# A Helical Minibinder Against a SnoaL-like Protein

Target, a SnoaL-like domain-containing protein from Persephonella: MEDYYSFVKEWIISWNTREIEKIISHYSDEVEISSPMIKKVGFSENGLLKGKENVKNYWKSALKRFPDLYFELIDYTVGENCVTVFYISVADLLAMETLWFDSEGKIKKVNVCYRPI

Starting binder, 93 residues: NEDEEEDLALFREVYEFLVSLYLSAGLPEEAVGSEDLAALRAGYAAGDYDPVRKFAKKLLRAYDAEHPDDEEALQALKVARRLVIALYSKRNQ

Folding the sequences together gives this model.
Amino acid sequence: MEDYYSFVKEWIISWNTREIEKIISHYSDEVEISSPMIKKVGFSENGLLKGKENVKNYWKSALKRFPDLYFELIDYTVGENCVTVFYISVADLLAMETLWFDSEGKIKKVNVCYRPI
Amino acid sequence: NEDEEEDLALFREVYEFLVSLYLSAGLPEEAVGSEDLAALRAGYAAGDYDPVRKFAKKLLRAYDAEHPDDEEALQALKVARRLVIALYSKRNQ
Repeated sequence: MEDYYSFVKEWIISWNTREIEKIISHYSDEVEISSPMIKKVGFSENGLLKGKENVKNYWKSALKRFPDLYFELIDYTVGENCVTVFYISVADLLAMETLWFDSEGKIKKVNVCYRPI
Repeated sequence: NEDEEEDLALFREVYEFLVSLYLSAGLPEEAVGSEDLAALRAGYAAGDYDPVRKFAKKLLRAYDAEHPDDEEALQALKVARRLVIALYSKRNQ
């Protein structure tokens, strides 16, 4: 990935326009997501979801749960084949979300950390 | 005290900016309308950060959707929203 800024902006826009097919198009078929929110809302017991269909179902539920969802991009940082996005998430939570990319530029792994602002 | 006076000055600045931007933005009524503005004004008059915080988010979402290329206004609105979130969080800790 050579243009992380463009990717992050487009990823944020896909959420803010609530376009589930556009959101999921960023992800590999075998994506794994770890998030305390997944556990909190009861979508898994350990906060982990594996596979594109499970992740898509989780995000459909999230969009329904938060009809006024708006992710406010703050900044991002770049690592080895990854980006960490800093944004104001649902419930005014600060989110720091790391997206690791596969060789095709799809997100293969995610970890999300939250705190109140 | 001086800390409280500074917070009230910031709150007034945020409120005045939000009103001014809303009135000039020409946004769809269903996105941010007259009832939302009334709630904002009542919340500000009561010294209540919560309605102002909620209005700031609603306005930002609507403005971003309607005027995505107005980077200066969007950045100012993000700053205003973050300020009122911080004021709200400080008072409720």

The site combined strand residues of the target, including E72 and D92, with loop residues such as D68, Y70 and the C-terminal I117. The binder faced it with helices 3 and 4. All structures and binding outcomes described here were predicted by computation, and none came from an assay. Each candidate was made from the working design, the best so far, and compared with it.

## The contact faces of helices 3 and 4

The first candidate carried R82→L in helix 4, where the arginine formed a salt bridge with target E72. The predicted result was weaker binding. The leucine only grazed target I88 and I117. Binder S89 gained a hydrogen bond to the I117 backbone, but K57 and K78 stopped packing against target D68 and E72, respectively. Such marginal nonpolar contact probably could not replace a charge pair.

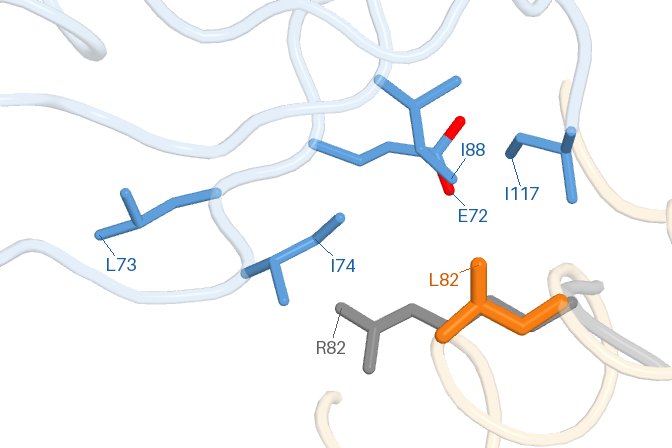
R82→L near target E72, I88 and I117, with the old side chain gray, the new one orange and target residues blue. The close-ups each come from a single predicted structure, whose polar contacts are dashed; a bond that most other predictions lack is treated as absent in the text.

In helix 3, L60 lay against target Y70 and E72, while R61 rested on D68 and Y70 and hydrogen-bonded to the P67 backbone, close to the like charge of target R18. With L60→N + R61→L, predicted affinity fell sharply. No reliable pose emerged. Shortening both side chains may have left Y70 poorly covered, though their separate effects were unknown.

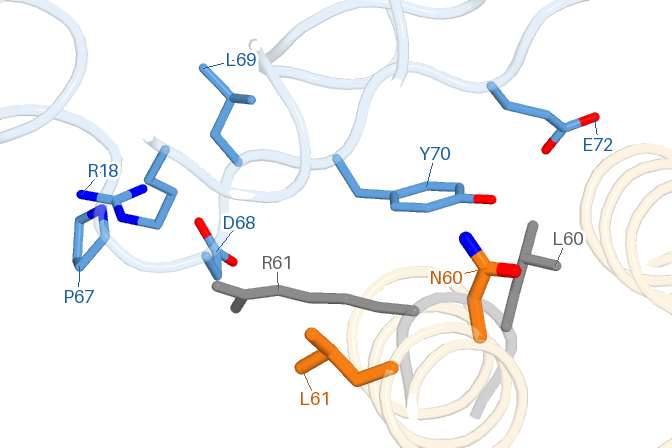
L60→N + R61→L, overlaid on the working design's pose, near target R18, D68, Y70 and E72.

The pair D64→Y + R82→I replaced an aspartate that hydrogen-bonded to and packed against target Y70, along with the arginine paired with E72. Binding was predicted to be greatly weakened. The binder had no dependable placement, perhaps because polar anchors on both helices were removed together.

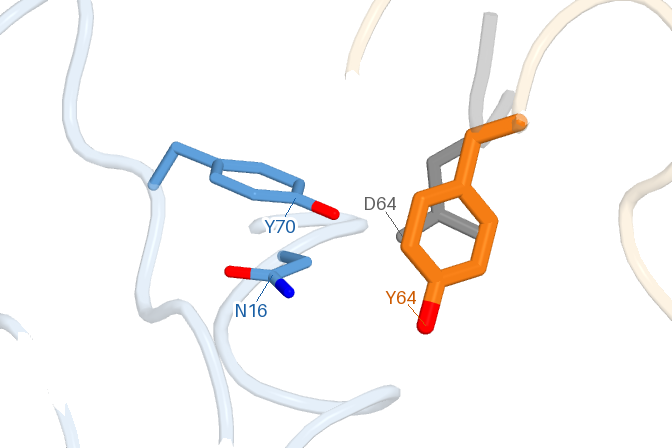
D64→Y beside target N16 and Y70.

Binder K57 lay against target D68, forming a salt bridge with its side chain and a hydrogen bond with its backbone. With K57→R in place, the modelled engagement was worse than the working design's. Arginine kept both polar interactions but lost the packing, and binder R61 gained a salt bridge to D68. These contacts did not readily explain the decline, although the broader guanidinium group may have fitted less well.

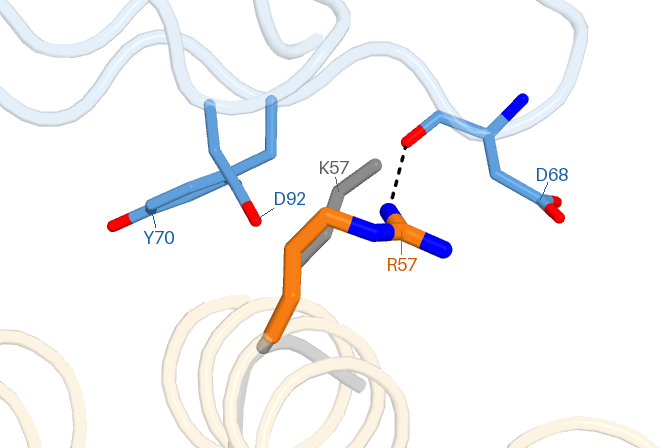
K57→R with target D68, Y70 and D92.

K57→Y + R61→H changed both basic residues that met the target loop around D68. This mutant was expected to bind far less avidly than the working design. Its position on the target was unresolved. Tyrosine is neutral and histidine largely so, which probably left D68 without a countercharge.

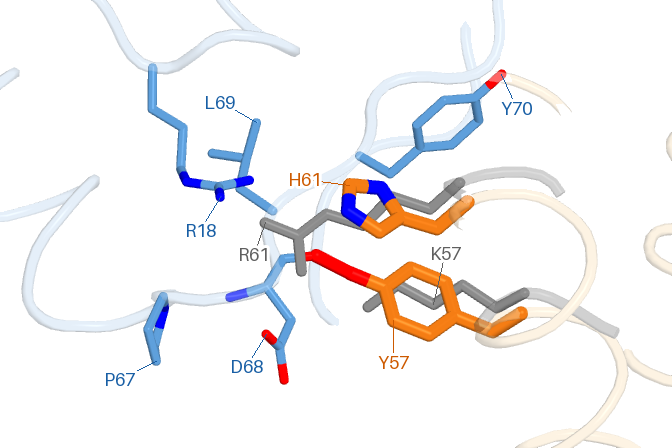
K57→Y + R61→H near target P67, D68 and Y70.

L60→H + R82→K altered the leucine lying on target Y70 and E72 and the arginine bridging to E72. Carrying these mutations, the binder formed a much weaker predicted interaction. No convincing complex was obtained. Lysine preserved the charge, so the polar ring at 60, the shorter reach at 82, or both may have been responsible.

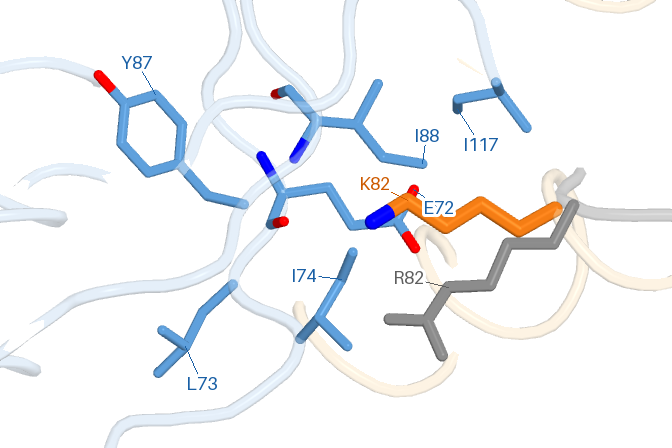
R82→K, overlaid on the working design's pose, near target E72, I74 and I88.

## The scaffold and the acidic strand residues

A31→G lay in a binder loop, where the alanine had no steady contact with the target. In short, binding was predicted to be better, and this candidate became the working design. Glycine made no steady contact either, but binder K78, which packed on target E72, gained a hydrogen bond to the L73 backbone. A more flexible loop may have let the helices settle differently, although any such link was indirect.

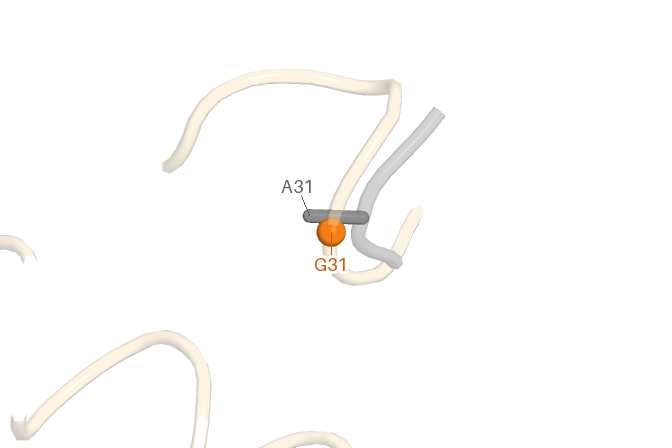
A31→G, with no target residue close enough to be drawn.

Binder R53 in helix 3 formed a salt bridge with target D92, and R81 in helix 4 bridged to both E72 and D92. When R53→F + R81→F was introduced, computed affinity dropped steeply. The prediction settled on no clear pose. Phenyl rings cannot neutralize carboxylates, so this acidic patch had presumably lost important partners.

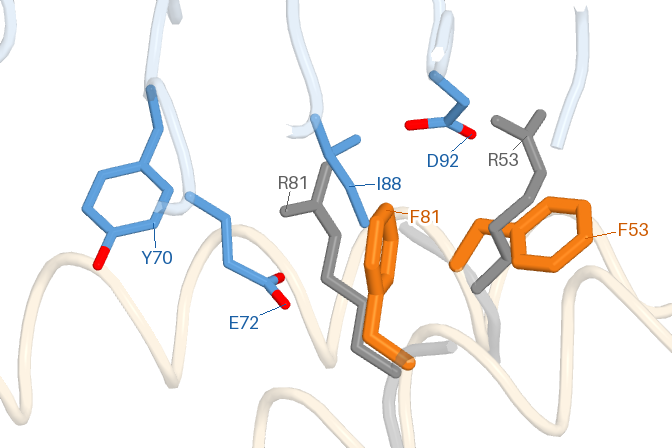
R53→F + R81→F, overlaid on the working design's pose, near target E72 and D92.

L23→P changed a helix 1 residue that did not consistently touch the target. The predicted outcome was much weaker binding than the working design's. No trustworthy pose was found. Proline lacks the backbone NH used in helical hydrogen bonding and can disturb a helix, but no direct contact accounted for the result.

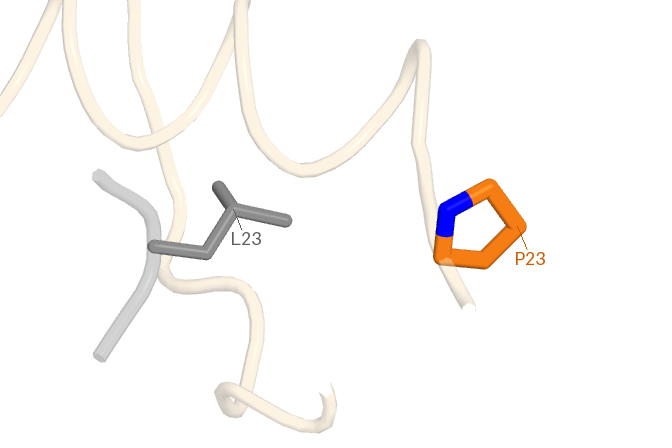
L23→P, overlaid on the working design's pose, with no target residue close enough to be drawn.

V14→I + Q75→R involved helices 1 and 4, at positions without stable target contacts. With these in place, the target was predicted to be engaged far less well. The binding geometry became uncertain. Extra bulk at 14 or new charge at 75 might have acted indirectly, but the contacts offered no explanation.

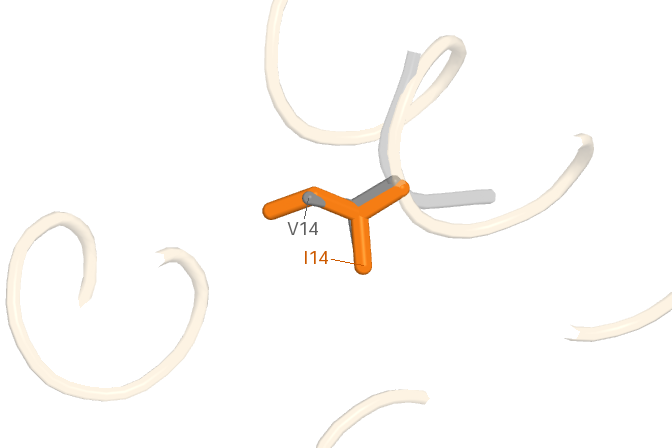
V14→I, overlaid on the working design's pose, with no target residue close enough to be drawn.

## The Y70 patch and the rim of the site

L60→F enlarged the binder residue that packed against target Y70 and E72. The mutant was expected to bind much less avidly. It could not be placed with confidence. Since phenylalanine is also hydrophobic, size and shape probably mattered here, a reading consistent with the earlier candidates containing asparagine or histidine.

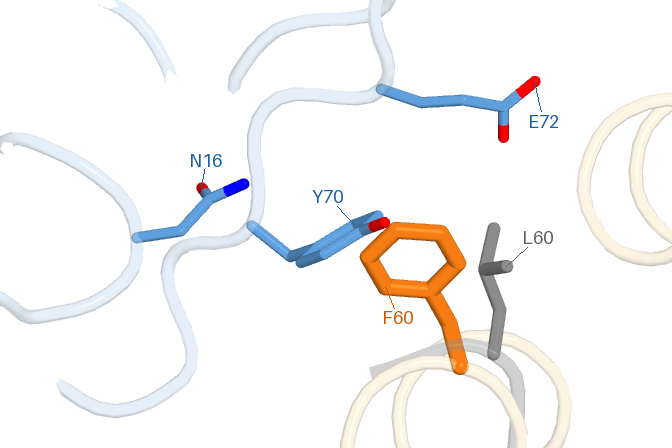
L60→F, overlaid on the working design's pose, near target N16, Y70 and E72.

R81→K + S89→R changed the arginine spanning target E72 and D92 and a helix 4 serine that just brushed I117. The resulting interaction was modelled as far weaker than the working design's. No well-defined pose remained. Lysine may have been unable to span the carboxylates as a guanidinium group could, or arginine may have crowded the target's C-terminus.

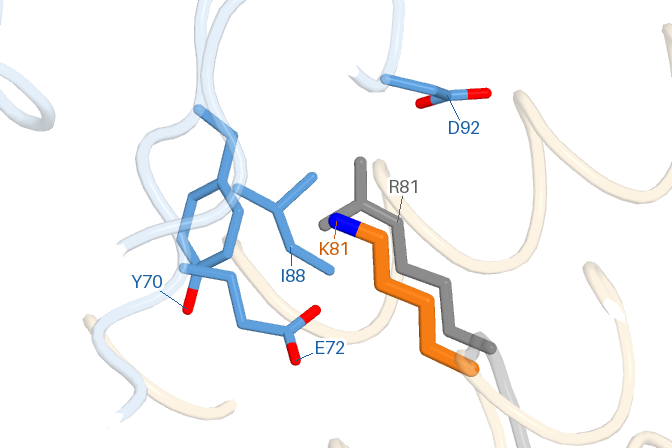
R81→K, overlaid on the working design's pose, near target E72 and D92.

L23→P + S89→N combined the helix 1 proline, away from the interface, with another replacement for the serine grazing target I117. The computed outcome was stronger binding, and both mutations passed into the working design. N89 hydrogen-bonded to the I117 backbone, while P23 made no steady target contact. Because the proline alone had fared poorly, asparagine appeared to make the difference in that background, perhaps by securing the end of helix 4. It was never tried without the proline, so whether P23 contributed anything remained open.

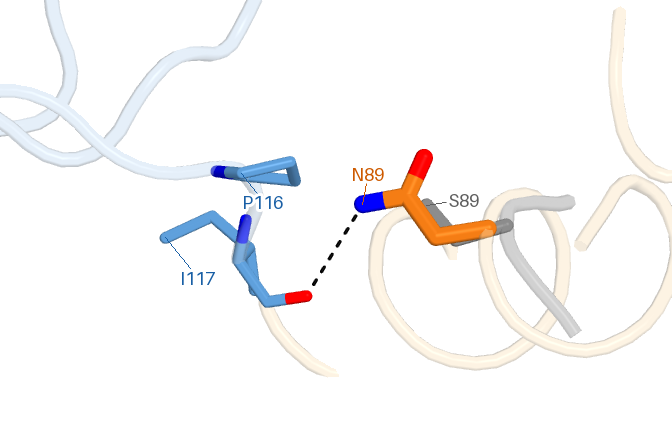
S89→N beside target P116 and I117.

## The D68 loop and the neighboring strand

Binder R61 now packed on target D68 and Y70, still close to the positive R18. With R61→Y, the predicted affinity fell. Tyrosine hydrogen-bonded to target R18 and the N16 backbone and stayed against Y70, but no longer touched D68. Relieving the like-charge contact apparently did not make up for losing a long, positive side chain beside that aspartate.

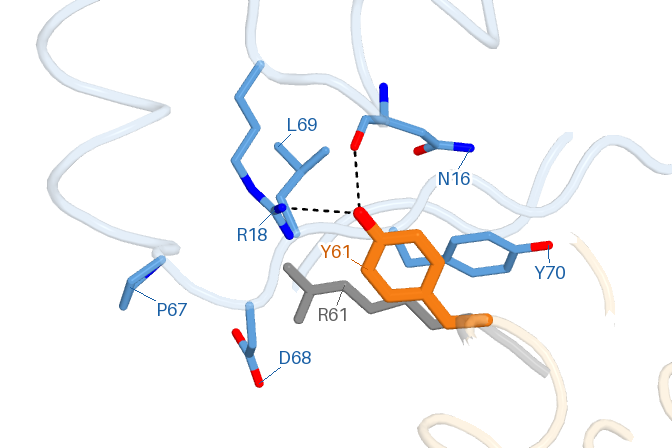
R61→Y among target N16, R18, D68 and Y70.

K57→F replaced the lysine that retained its salt bridge and backbone hydrogen bond to target D68. Binding was predicted to be greatly weakened. Phenylalanine packed on target Y70 instead, and binder R61 took up a hydrogen bond to the D68 backbone. The lost salt bridge was the likely cost, although the earlier arginine candidate suggested that charge alone was insufficient.

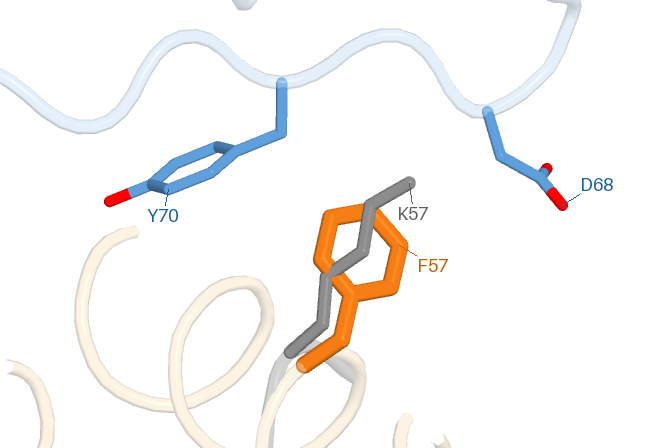
K57→F beside target D68 and Y70.

R53→H + K78→N altered the arginine paired with target D92 and the lysine that lay on E72 and hydrogen-bonded to the L73 backbone. With both in place, the target was expected to be engaged far worse than by the working design. No credible pose resulted. Shorter, largely neutral side chains probably could not reach or complement these partners, but neither mutation was examined alone.

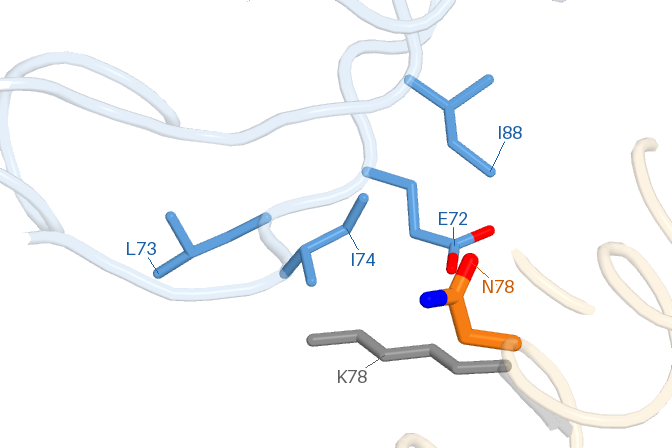
K78→N, overlaid on the working design's pose, near target E72, L73 and I74.

## The assembled interface

The best design overall carried L23→P + A31→G + S89→N. It had a confidently modelled interface and was predicted to bind far better than the starting binder.

Final binder: NEDEEEDLALFREVYEFLVSLYPSAGLPEEGVGSEDLAALRAGYAAGDYDPVRKFAKKLLRAYDAEHPDDEEALQALKVARRLVIALYNKRNQ

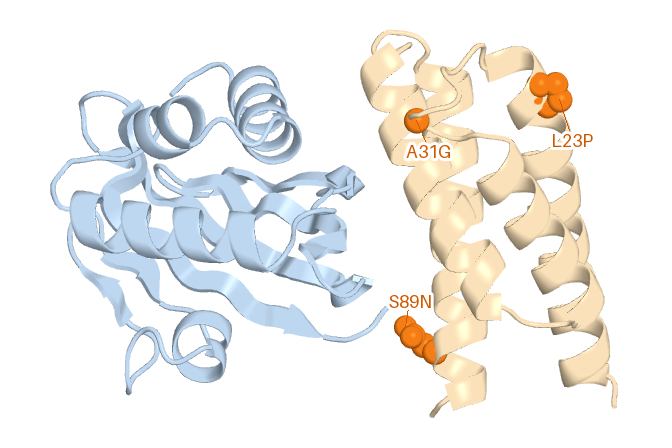
The final complex, with the target pale blue, the binder pale orange and the side chains that differ from the start as orange spheres.

The predictions favored long, basic side chains against the target's acidic residues: binder K57 at D68, R53 at D92, R81 between E72 and D92, and R82 at E72. In the final design R82 also packed against target I74 and I88, while K78 lay along E72 and reached the L73 backbone. Around target Y70, they favored a medium-sized aliphatic residue in L60, a hydrogen-bond acceptor in D64, and R61 despite its proximity to R18. At the target's C-terminal edge, I85 supplied packing against D92 and I117, and the small polar amide of N89 met the I117 backbone.

The predictions argued against replacing these basic residues with aromatic or aliphatic ones, enlarging position 60, or assuming that lysine and arginine were interchangeable. The evidence was clearest at 57, 60, 61 and 82, where single mutations were made. It was weaker at 53, 64, 78 and 81, which changed only in pairs, and I85 was never varied. Away from the interface, the predictions favored glycine at 31 and accepted proline at 23 only alongside N89.